The target was an M67 family metallopeptidase from Cohnella, possibly just one domain of it: MSNVMSVKLAQQMNNDLIAACRSRLPQEACGVIYGKKSESGETLIPDGFSLVRNVSSSANDSFAFDRNDWIAACYEAQKNQRHIVGVFHSHPAGTCAPSVRDEQALVPWESYWIVGFAGPHPNTAVFKHTGDEWIPLPLTCVP

The starting design was a 79-residue minibinder: MNELLDKVEKETKKRIKEKGININDVEIEYDKNKLIFINIYGKGLSARDLFKVKFISKEVFEEFLPDLDVSESVPFQIQ

Structure prediction before any mutation:
């Protein structure tokens, strides 16, 4: 289980993430989150993201990473001394809450980011997973 | 490097099995672009077991390759 307890997110990065996810509608967008952790390891400090093509056969309500895009994201991280601290995907018609399908497709990560497009405005939520349950991580957007 | 990665593969697989977690294989993939990937071959693993497997692989890497930042530099994949 990750030791992360909260997320400190630049507002511009949140805006960019939502815009990137919107560009893939009506399909689920997905990809990786770059960042670092505070010295204590309890605060996640994201510093960017990369979209990964969604190659799911049911891409409007599920996602699967394109392998070449995944490898490129890993190379980008290593080449630029960045760290992948989580994965993201979007819910084109749903909220930012984890779904049953999200639970069934779980792969261990430090954080899980969901951009939901249901409702008047898109929302971003971040979670960790204990192996048994999703735990929301408080998200503070900063300028 | 290959000989050291083979040891990491064998030790990781051994420790996972010692925890009673049923997996088919552990493979360390060295990409031509100098990326190292940890591939775990196993289906039907619970989320709890998947986190244990990731923790074990991280521990083994840190013991055998202490200068490598495994948790952040070596992607973990389930196959």
């Amino acid at each position: 289980m990750s030791n992360v307890m909260s997320v400190k997110l630049a507002q511009q990065m949140n805006n960019d993430l939502i815009a990137a996810c919107r560009s893939r509608l009506p399909q689920e967008a997905c990809g990786v989150i770059y960042g670092k952790k505070s010295e204590s390891g309890e605060t996640l400090i994201p510093d960017g993201f990369s979209l990964v093509r969604n190659v799911s056969s049911s891409a409007n309500d599920s996602f699967a990473f394109d392998r070449n895009d995944w490898i490129a994201a890993c190379y980008e991280a290593q080449k630029n001394q960045r760290h992948i601290v989580g994965v993201f995907h979007s819910h084109p018609a749903g909220t930012c809450a984890p779904s049953v399908r999200d639970e069934q497709a779980l792969v261990p990560w430090e954080s899980y980011w969901i951009v939901g497009f249901a409702g008047p405005h898109p929302n971003t939520a971040v979670f960790k997973h204990t192996g048994d349950e999703w735990i929301p991580l408080p998200l503070t957007c900063v300028p | 490097m290959n000989e050291l990665l083979d040891k990491v593969e064998k030790e990781t697989k051994k420790r996972i099995k010692e925890k009673g977690i049923n997996i088919n294989d552990v493979e360390i993939e060295y990409d031509k672009n100098k990326l190292i990937f940890i591939n775990i071959y196993g289906k039907g693993l619970s989320a709890r077991d998947l986190f244990k497997v990731k923790f074990i692989s991280k521990e083994v890497f840190e013991e055998f390759l202490p200068d490598l930042d495994v948790s952040e530099s070596v992607p973990f994949q389930i196959q």

The site had two main parts. A target helix presented Arg67, Trp70, Ile71, Cys74, Tyr75 and Gln78 to the binder's strands and loops, while target loops carrying Pro108 and Gly131 met the binder's second helix. All structures and binding effects described here were computed, not measured.

Each candidate was made from the best design so far, called the baseline, and compared with it.

## Candidate 1: Leu35 and Phe37

Changing binder Leu35 to Tyr and Phe37 to Tyr was predicted to make a far poorer binder than the baseline. Both original residues lay on the second strand against target Cys74, with Leu35 also reaching Tyr75 and Gln78. The candidate could not be placed reliably on the target. Larger, hydroxyl-bearing side chains may have suited this mostly nonpolar patch poorly.

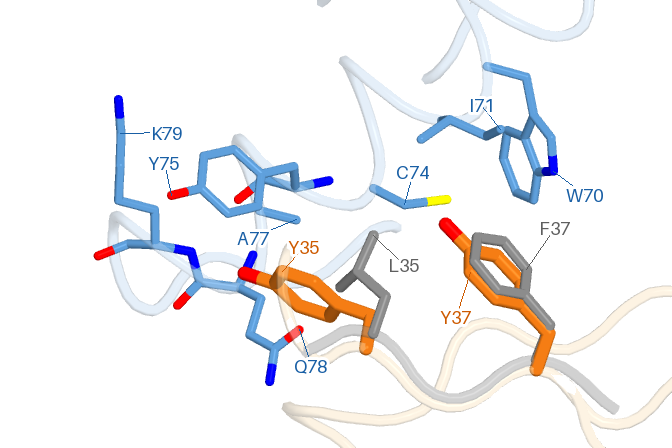
Leu35 to Tyr and Phe37 to Tyr are overlaid on the baseline complex near target Cys74 and Tyr75, with old side chains gray, new ones orange and target residues blue. The close-ups each come from a single predicted structure, whose polar contacts are dashed; a bond that most other predictions lack is treated as absent in the text.

## Candidate 2: Lys34 and Ala47

The predicted binding outcome for Lys34 to Ile with Ala47 to Arg was a loss. Lys34, on the binder's second strand, had only grazed target Gln78, while Ala47, on the second helix, had rested against target Gly131. Arginine may have been too bulky there, though no dependable model of the complex emerged to show it.

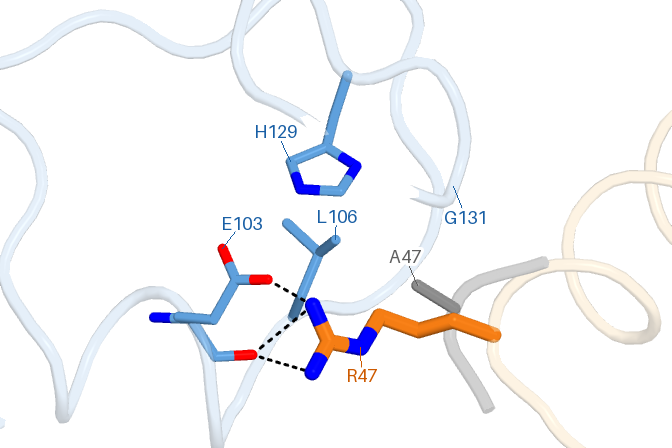
Ala47 to Arg is shown with target Glu103, Leu106, His129 and Gly131.

## Candidate 3: Leu50 and Lys54

For engagement of the target, the computed result of Leu50 to Tyr and Lys54 to Gly was a large loss. Both original side chains had extended from the binder's second helix onto target Pro108, and Lys54 had hydrogen-bonded to its backbone. The new arrangement was uncertain, but glycine cannot supply that side-chain bond and tends to destabilize helices.

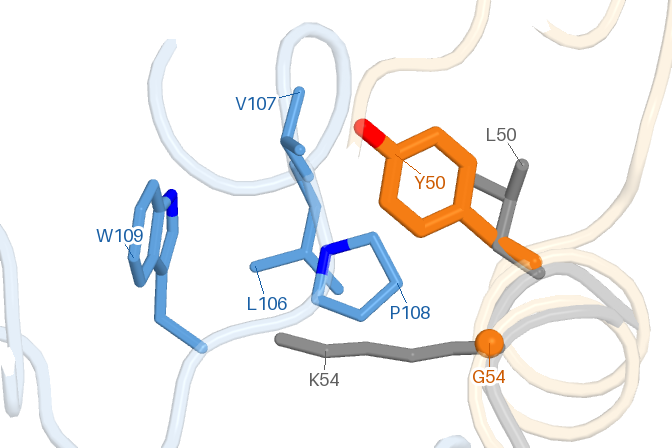
Leu50 to Tyr and Lys54 to Gly are overlaid on the baseline complex beside target Leu106 through Trp109.

## Candidate 4: Leu50 and Lys54 again

After Leu50 to Gln and Lys54 to Phe, the binder was expected to bind more loosely. Again, its position on the target was unresolved. Phenylalanine offered bulk that glycine lacked, but no side-chain donor for the backbone of target Pro108. Losing that hydrogen bond could explain both results, although position 50 also changed each time.

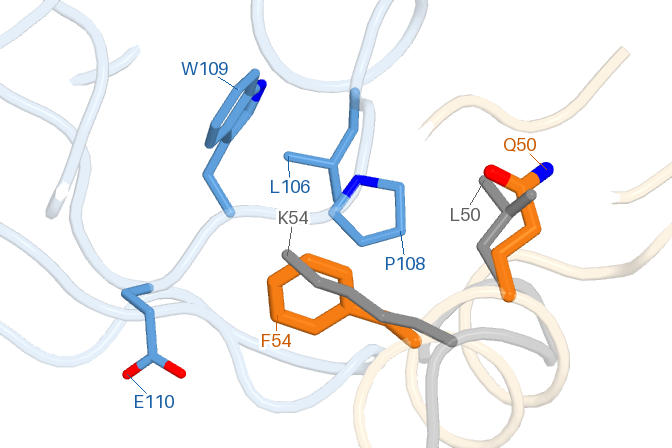
Leu50 to Gln and Lys54 to Phe appear with target Leu106, Pro108, Trp109 and Glu110.

## Candidate 5: Phe51 and Ile78

Phe51 to Met with Ile78 to Leu was expected to weaken the complex. Phe51, on the binder's second helix, had nestled among target Pro108, His129 and Gly131, while Ile78, on the third strand, had no consistent partner. Flexible methionine may have filled the space less well than a flat ring, but the new contacts could not be established.

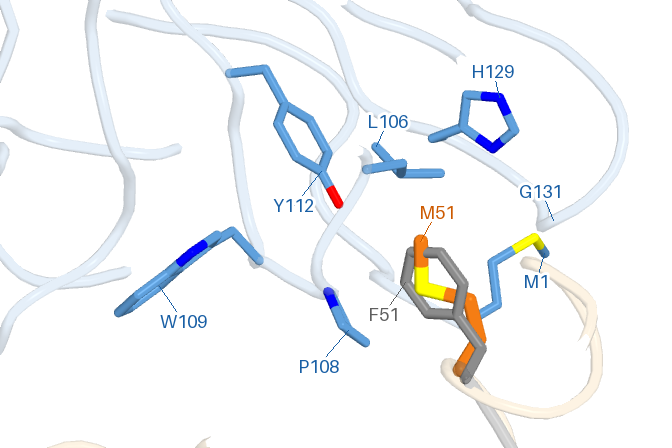
Phe51 to Met is shown among target residues including Pro108, His129 and Gly131.

## Candidate 6: Asn2 and Lys32

For this binder, Asn2 to Lys and Lys32 to Tyr were predicted to help binding greatly. Neither position, on the first helix and first strand respectively, touched the target consistently before or after. Elsewhere, binder Lys34 gained a backbone hydrogen bond to target Gln78, Phe37 reached target Ile71, and Phe51 reached target Leu106.

Direct contacts at the changed positions did not explain the gain. The pair may have subtly adjusted the binder's fold or seating. Both changes were carried into the new baseline.

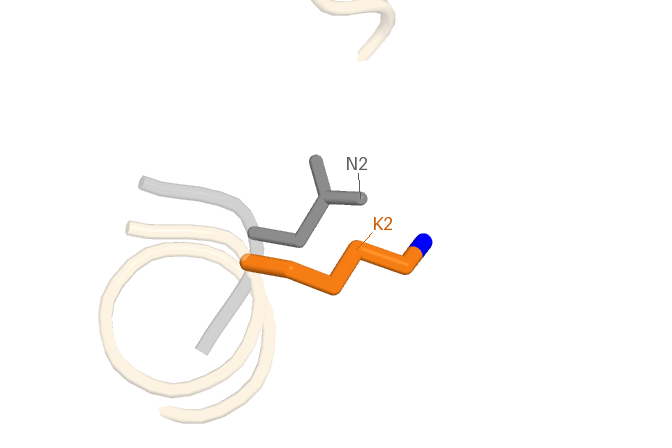
Asn2 to Lys is shown, with no target residue close enough to draw.

## Candidate 7: Asp31 and Leu50

Against the new baseline, Asp31 to His and Leu50 to Lys were predicted to yield a better binder. On the first strand, Asp31 had touched and hydrogen-bonded to target Tyr75. Histidine did the same and also leaned against target Ile71. Lys50 preserved leucine's contact with target Pro108 while adding hydrogen bonds to the backbone of Gln104 and Leu106.

Both new side chains could combine packing with hydrogen bonding, a plausible advantage, though neither was tested alone. Binder Phe37 also gained contact with target Trp70, while the hydrogen bonds from Lys34 to target Gln78 and from Gln77 to target Trp70 disappeared. This candidate became the baseline.

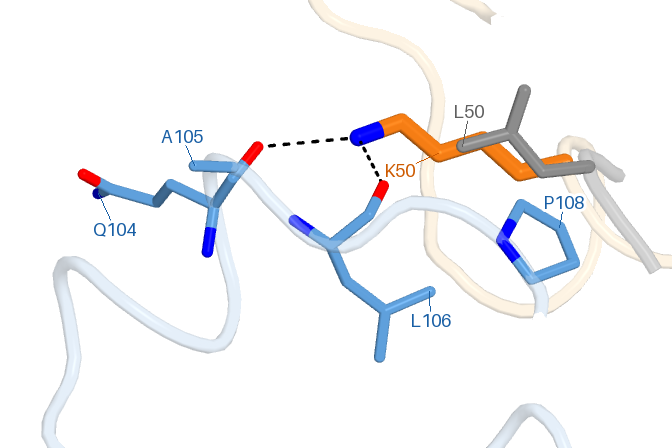
Leu50 to Lys appears beside target Gln104, Ala105, Leu106 and Pro108.

## Candidate 8: Gln77 and Gln79

The modelled outcome for Gln77 to Met and Gln79 to Glu, both on the binder's third strand, was a wash. Methionine retained glutamine's contact with target Trp70 and added Val107. Position 79 went from having no regular partner to brushing target Arg67. The extra contact brought no clear benefit, so the baseline stayed.

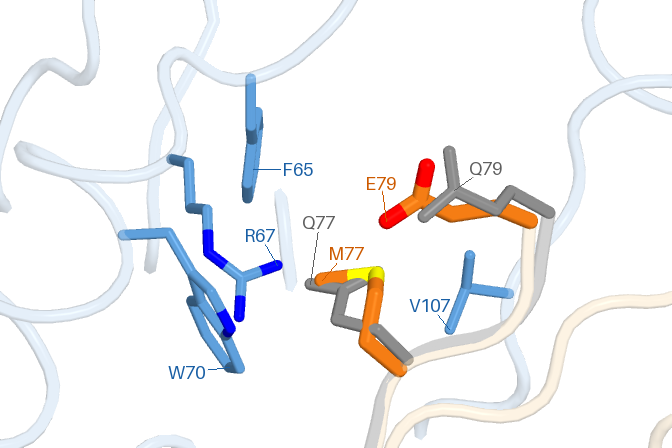
Gln77 to Met and Gln79 to Glu are shown with target Phe65, Arg67, Trp70 and Val107.

## Candidate 9: Tyr41 and Gln79

Tyr41 to Lys, on the second strand, together with Gln79 to Glu reduced predicted engagement of the target. Neither position held a lasting contact before or after, yet binder His31 lost its hold on target Ile71 and Tyr75. That suggested an indirect effect, whose cause the contacts did not reveal.

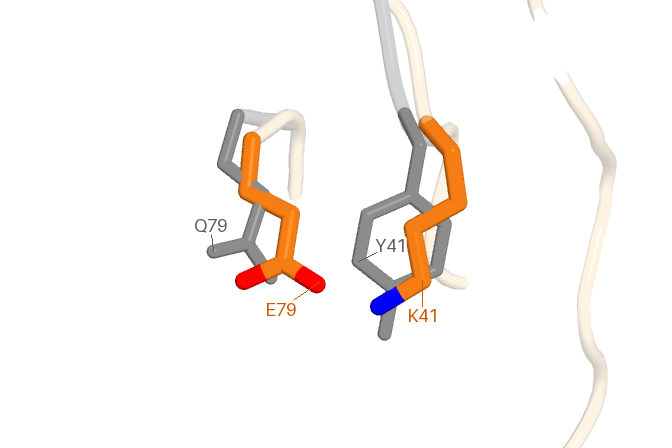
Tyr41 to Lys and Gln79 to Glu are shown, with no target residue near enough to include.

## Candidate 10: His31 and Glu72

After His31 to Met and Glu72 to Val, looser binding was predicted. Methionine still met target Ile71 but no longer engaged Tyr75. In a binder loop, valine gave up glutamate's hydrogen bond to target His83. Either loss of polar chemistry could have mattered. Elsewhere, binder Pro75 and Gln77 parted from target Cys74 and Trp70 respectively, and the backbone bond to target Gln78 shifted from Asn33 to Lys34.

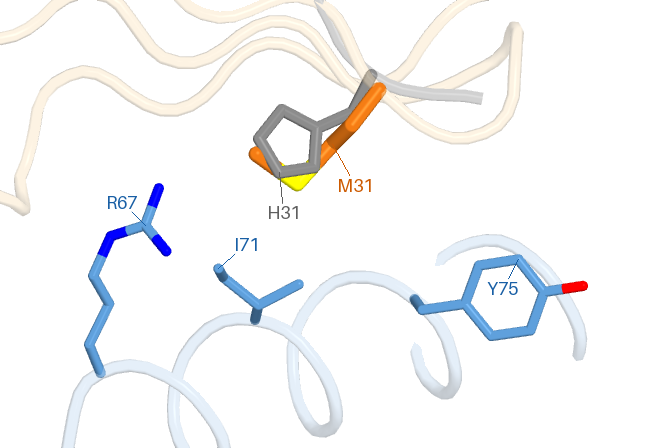
His31 to Met appears with target Arg67, Ile71 and Tyr75.

## Candidate 11: Phe37 and Phe51

Phe37 to Trp and Phe51 to Glu were expected to weaken the complex severely. Phe37 had covered target Trp70, Ile71 and Cys74, and Phe51 had sat among target Leu106, Pro108, His129 and Gly131. No convincing bound arrangement emerged. Tryptophan may have crowded the first patch, while glutamate would have brought a charge into the largely nonpolar second.

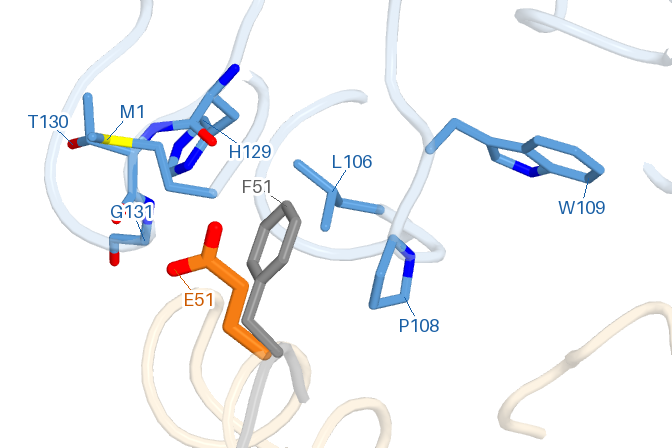
Phe51 to Glu is overlaid on the baseline complex near target Leu106, Pro108, His129 and Gly131.

## Candidate 12: Ala47 and Gln77

Ala47 to Gly with Gln77 to Val strongly hindered predicted binding. Without alanine's methyl group, position 47 only skimmed target Gly131 and Leu106, while valine kept the contact with target Trp70. Binder His31 lost target Tyr75, and Lys50 lost its bond to target Gln104. Glycine may have loosened the second helix, but valine's share could not be separated.

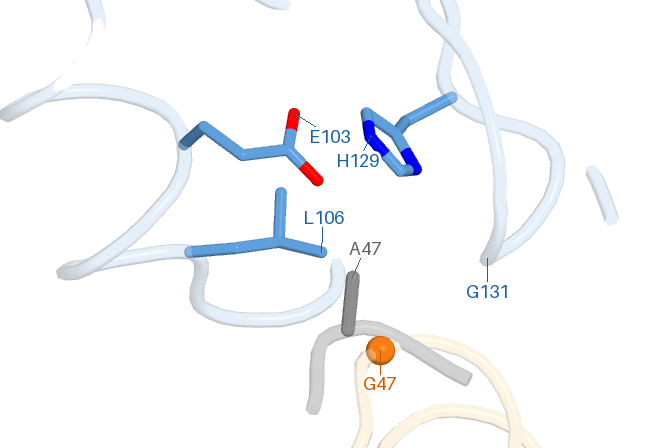
Ala47 to Gly is shown with target Glu103, Leu106, His129 and Gly131.

## Candidate 13: Gln77 and Ile78

Gln77 to Trp and Ile78 to Trp were predicted to leave a poorer binder than the baseline. Position 77 extended its reach from target Trp70 to Phe65 and Arg67. Position 78, which by now touched target Val107, added Pro108. Despite new hydrogen bonds elsewhere, binder His31 lost target Ile71 and Tyr75. Accommodating the large rings may have cost more than their contacts returned.

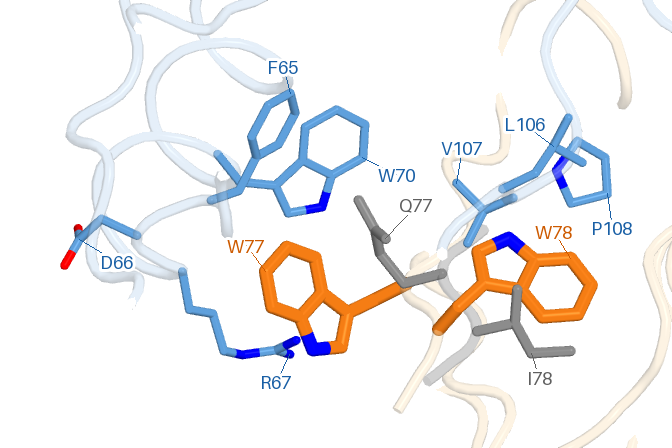
Gln77 to Trp and Ile78 to Trp appear near target Phe65, Arg67, Trp70, Val107 and Pro108.

## Candidate 14: Phe51 and Glu72

The computed binding outcome for Phe51 to Tyr and Glu72 to Arg was about even with the baseline. Tyrosine stayed against target Pro108 and Gly131, trading contacts with Leu106 and His129 for hydrogen bonds to Tyr112 and the Trp109 backbone. Arginine, like glutamate, hydrogen-bonded to target His83, and also lay against it. Retaining a ring and a polar partner may have made the pair tolerable, but it was not carried forward.

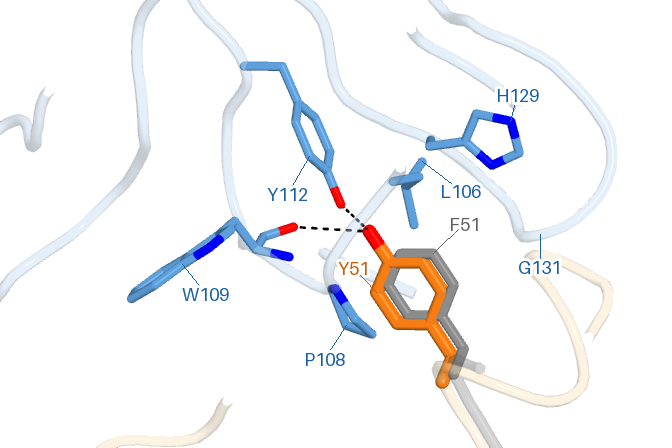
Phe51 to Tyr is shown with target residues including Pro108, Trp109, Tyr112 and Gly131.

## Candidate 15: His31 and Glu72 again

His31 to Ser and Glu72 to Asn brought a large loss in predicted engagement. The original residues had hydrogen-bonded to target Tyr75 and His83 respectively. Both replacements were polar but shorter, and may have failed to reach. With no trustworthy placement of the binder, that remained an inference.

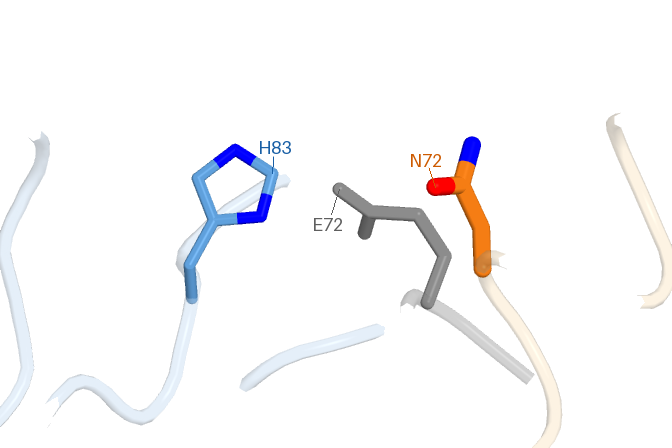
Glu72 to Asn is overlaid on the baseline complex beside target His83.

## Candidate 16: Phe37 and Phe76

After Phe37 to Tyr and Phe76 to Tyr, the binder was expected to bind much more loosely. Phe37 had faced the target helix, and Phe76, on the third strand, had rested on target Pro108. The new contacts were uncertain. Each change added only a hydroxyl, suggesting that at least one site lacked room or a bonding partner for it.

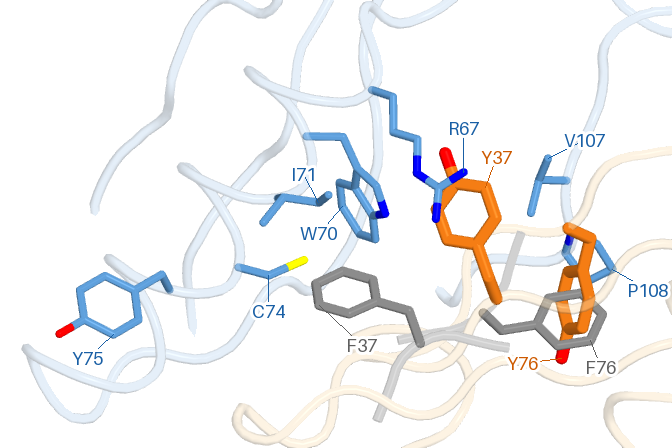
Phe37 to Tyr and Phe76 to Tyr appear near target Trp70, Ile71, Cys74 and Pro108.

## Candidate 17: His31 and Gln77

His31 to Leu and Gln77 to His were predicted to weaken the complex greatly. Leucine, like methionine earlier, kept target Ile71 but lost Tyr75, suggesting that nonpolar bulk did only part of histidine's job. Position 77 lost target Trp70. Binder Asn33 and Glu72 also lost their hydrogen bonds to target Gln78 and His83, and Glu72 came close to the like charge of target Glu110.

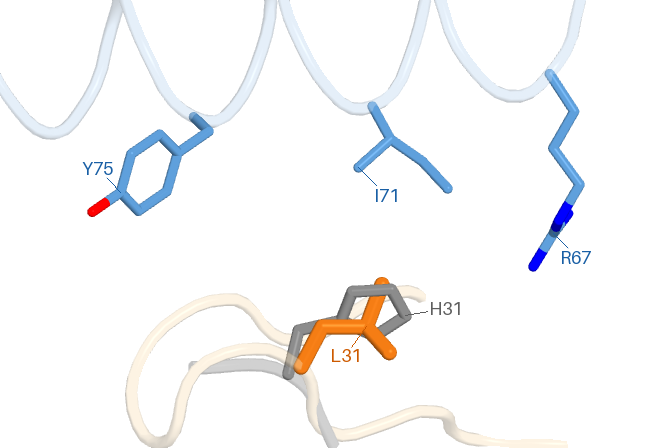
His31 to Leu is shown with target Arg67, Ile71 and Tyr75.

## The resulting design

Candidate 7 was the best overall, with far better predicted binding than the start. It carried Asn2 to Lys, Asp31 to His, Lys32 to Tyr and Leu50 to Lys: MKELLDKVEKETKKRIKEKGININDVEIEYHYNKLIFINIYGKGLSARDKFKVKFISKEVFEEFLPDLDVSESVPFQIQ

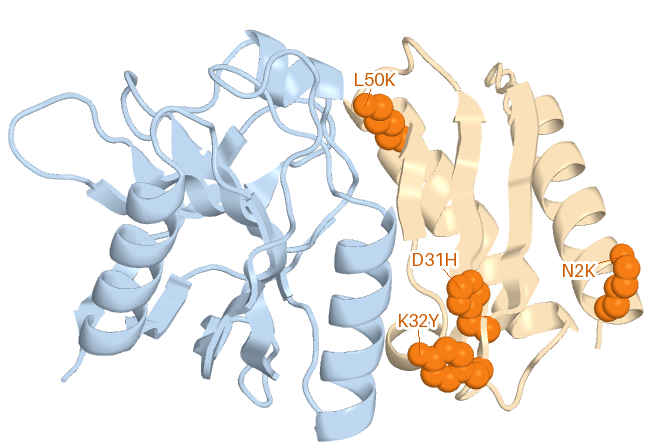
The final complex shows the target in pale blue and the binder in pale orange, with side chains that differ from the start as orange spheres.

## What this target wanted

Because changes came in pairs, preferences at single positions remained inferences. Against the target helix, the predictions favored nonpolar Leu35 and Phe37 on the binder, alongside His31, which could both touch target Ile71 and hydrogen-bond to Tyr75. Binder Pro75 and Gln77 lay against target Trp70, and Glu29, never varied, formed a salt bridge with target Arg67.

Against the target loops, they favored a small Ala47, aromatic rings at binder positions 51 and 76, and lysines at 50 and 54 to reach the target backbone. A long polar side chain at 72 suited target His83. Away from direct contact, the binder's Lys2 and Tyr32 were worth keeping as a pair.

The predictions disfavored combinations that enlarged Phe37, put glycine in the second helix, removed the ring at 51, or pulled His31 away from target Tyr75, even when they added contacts elsewhere.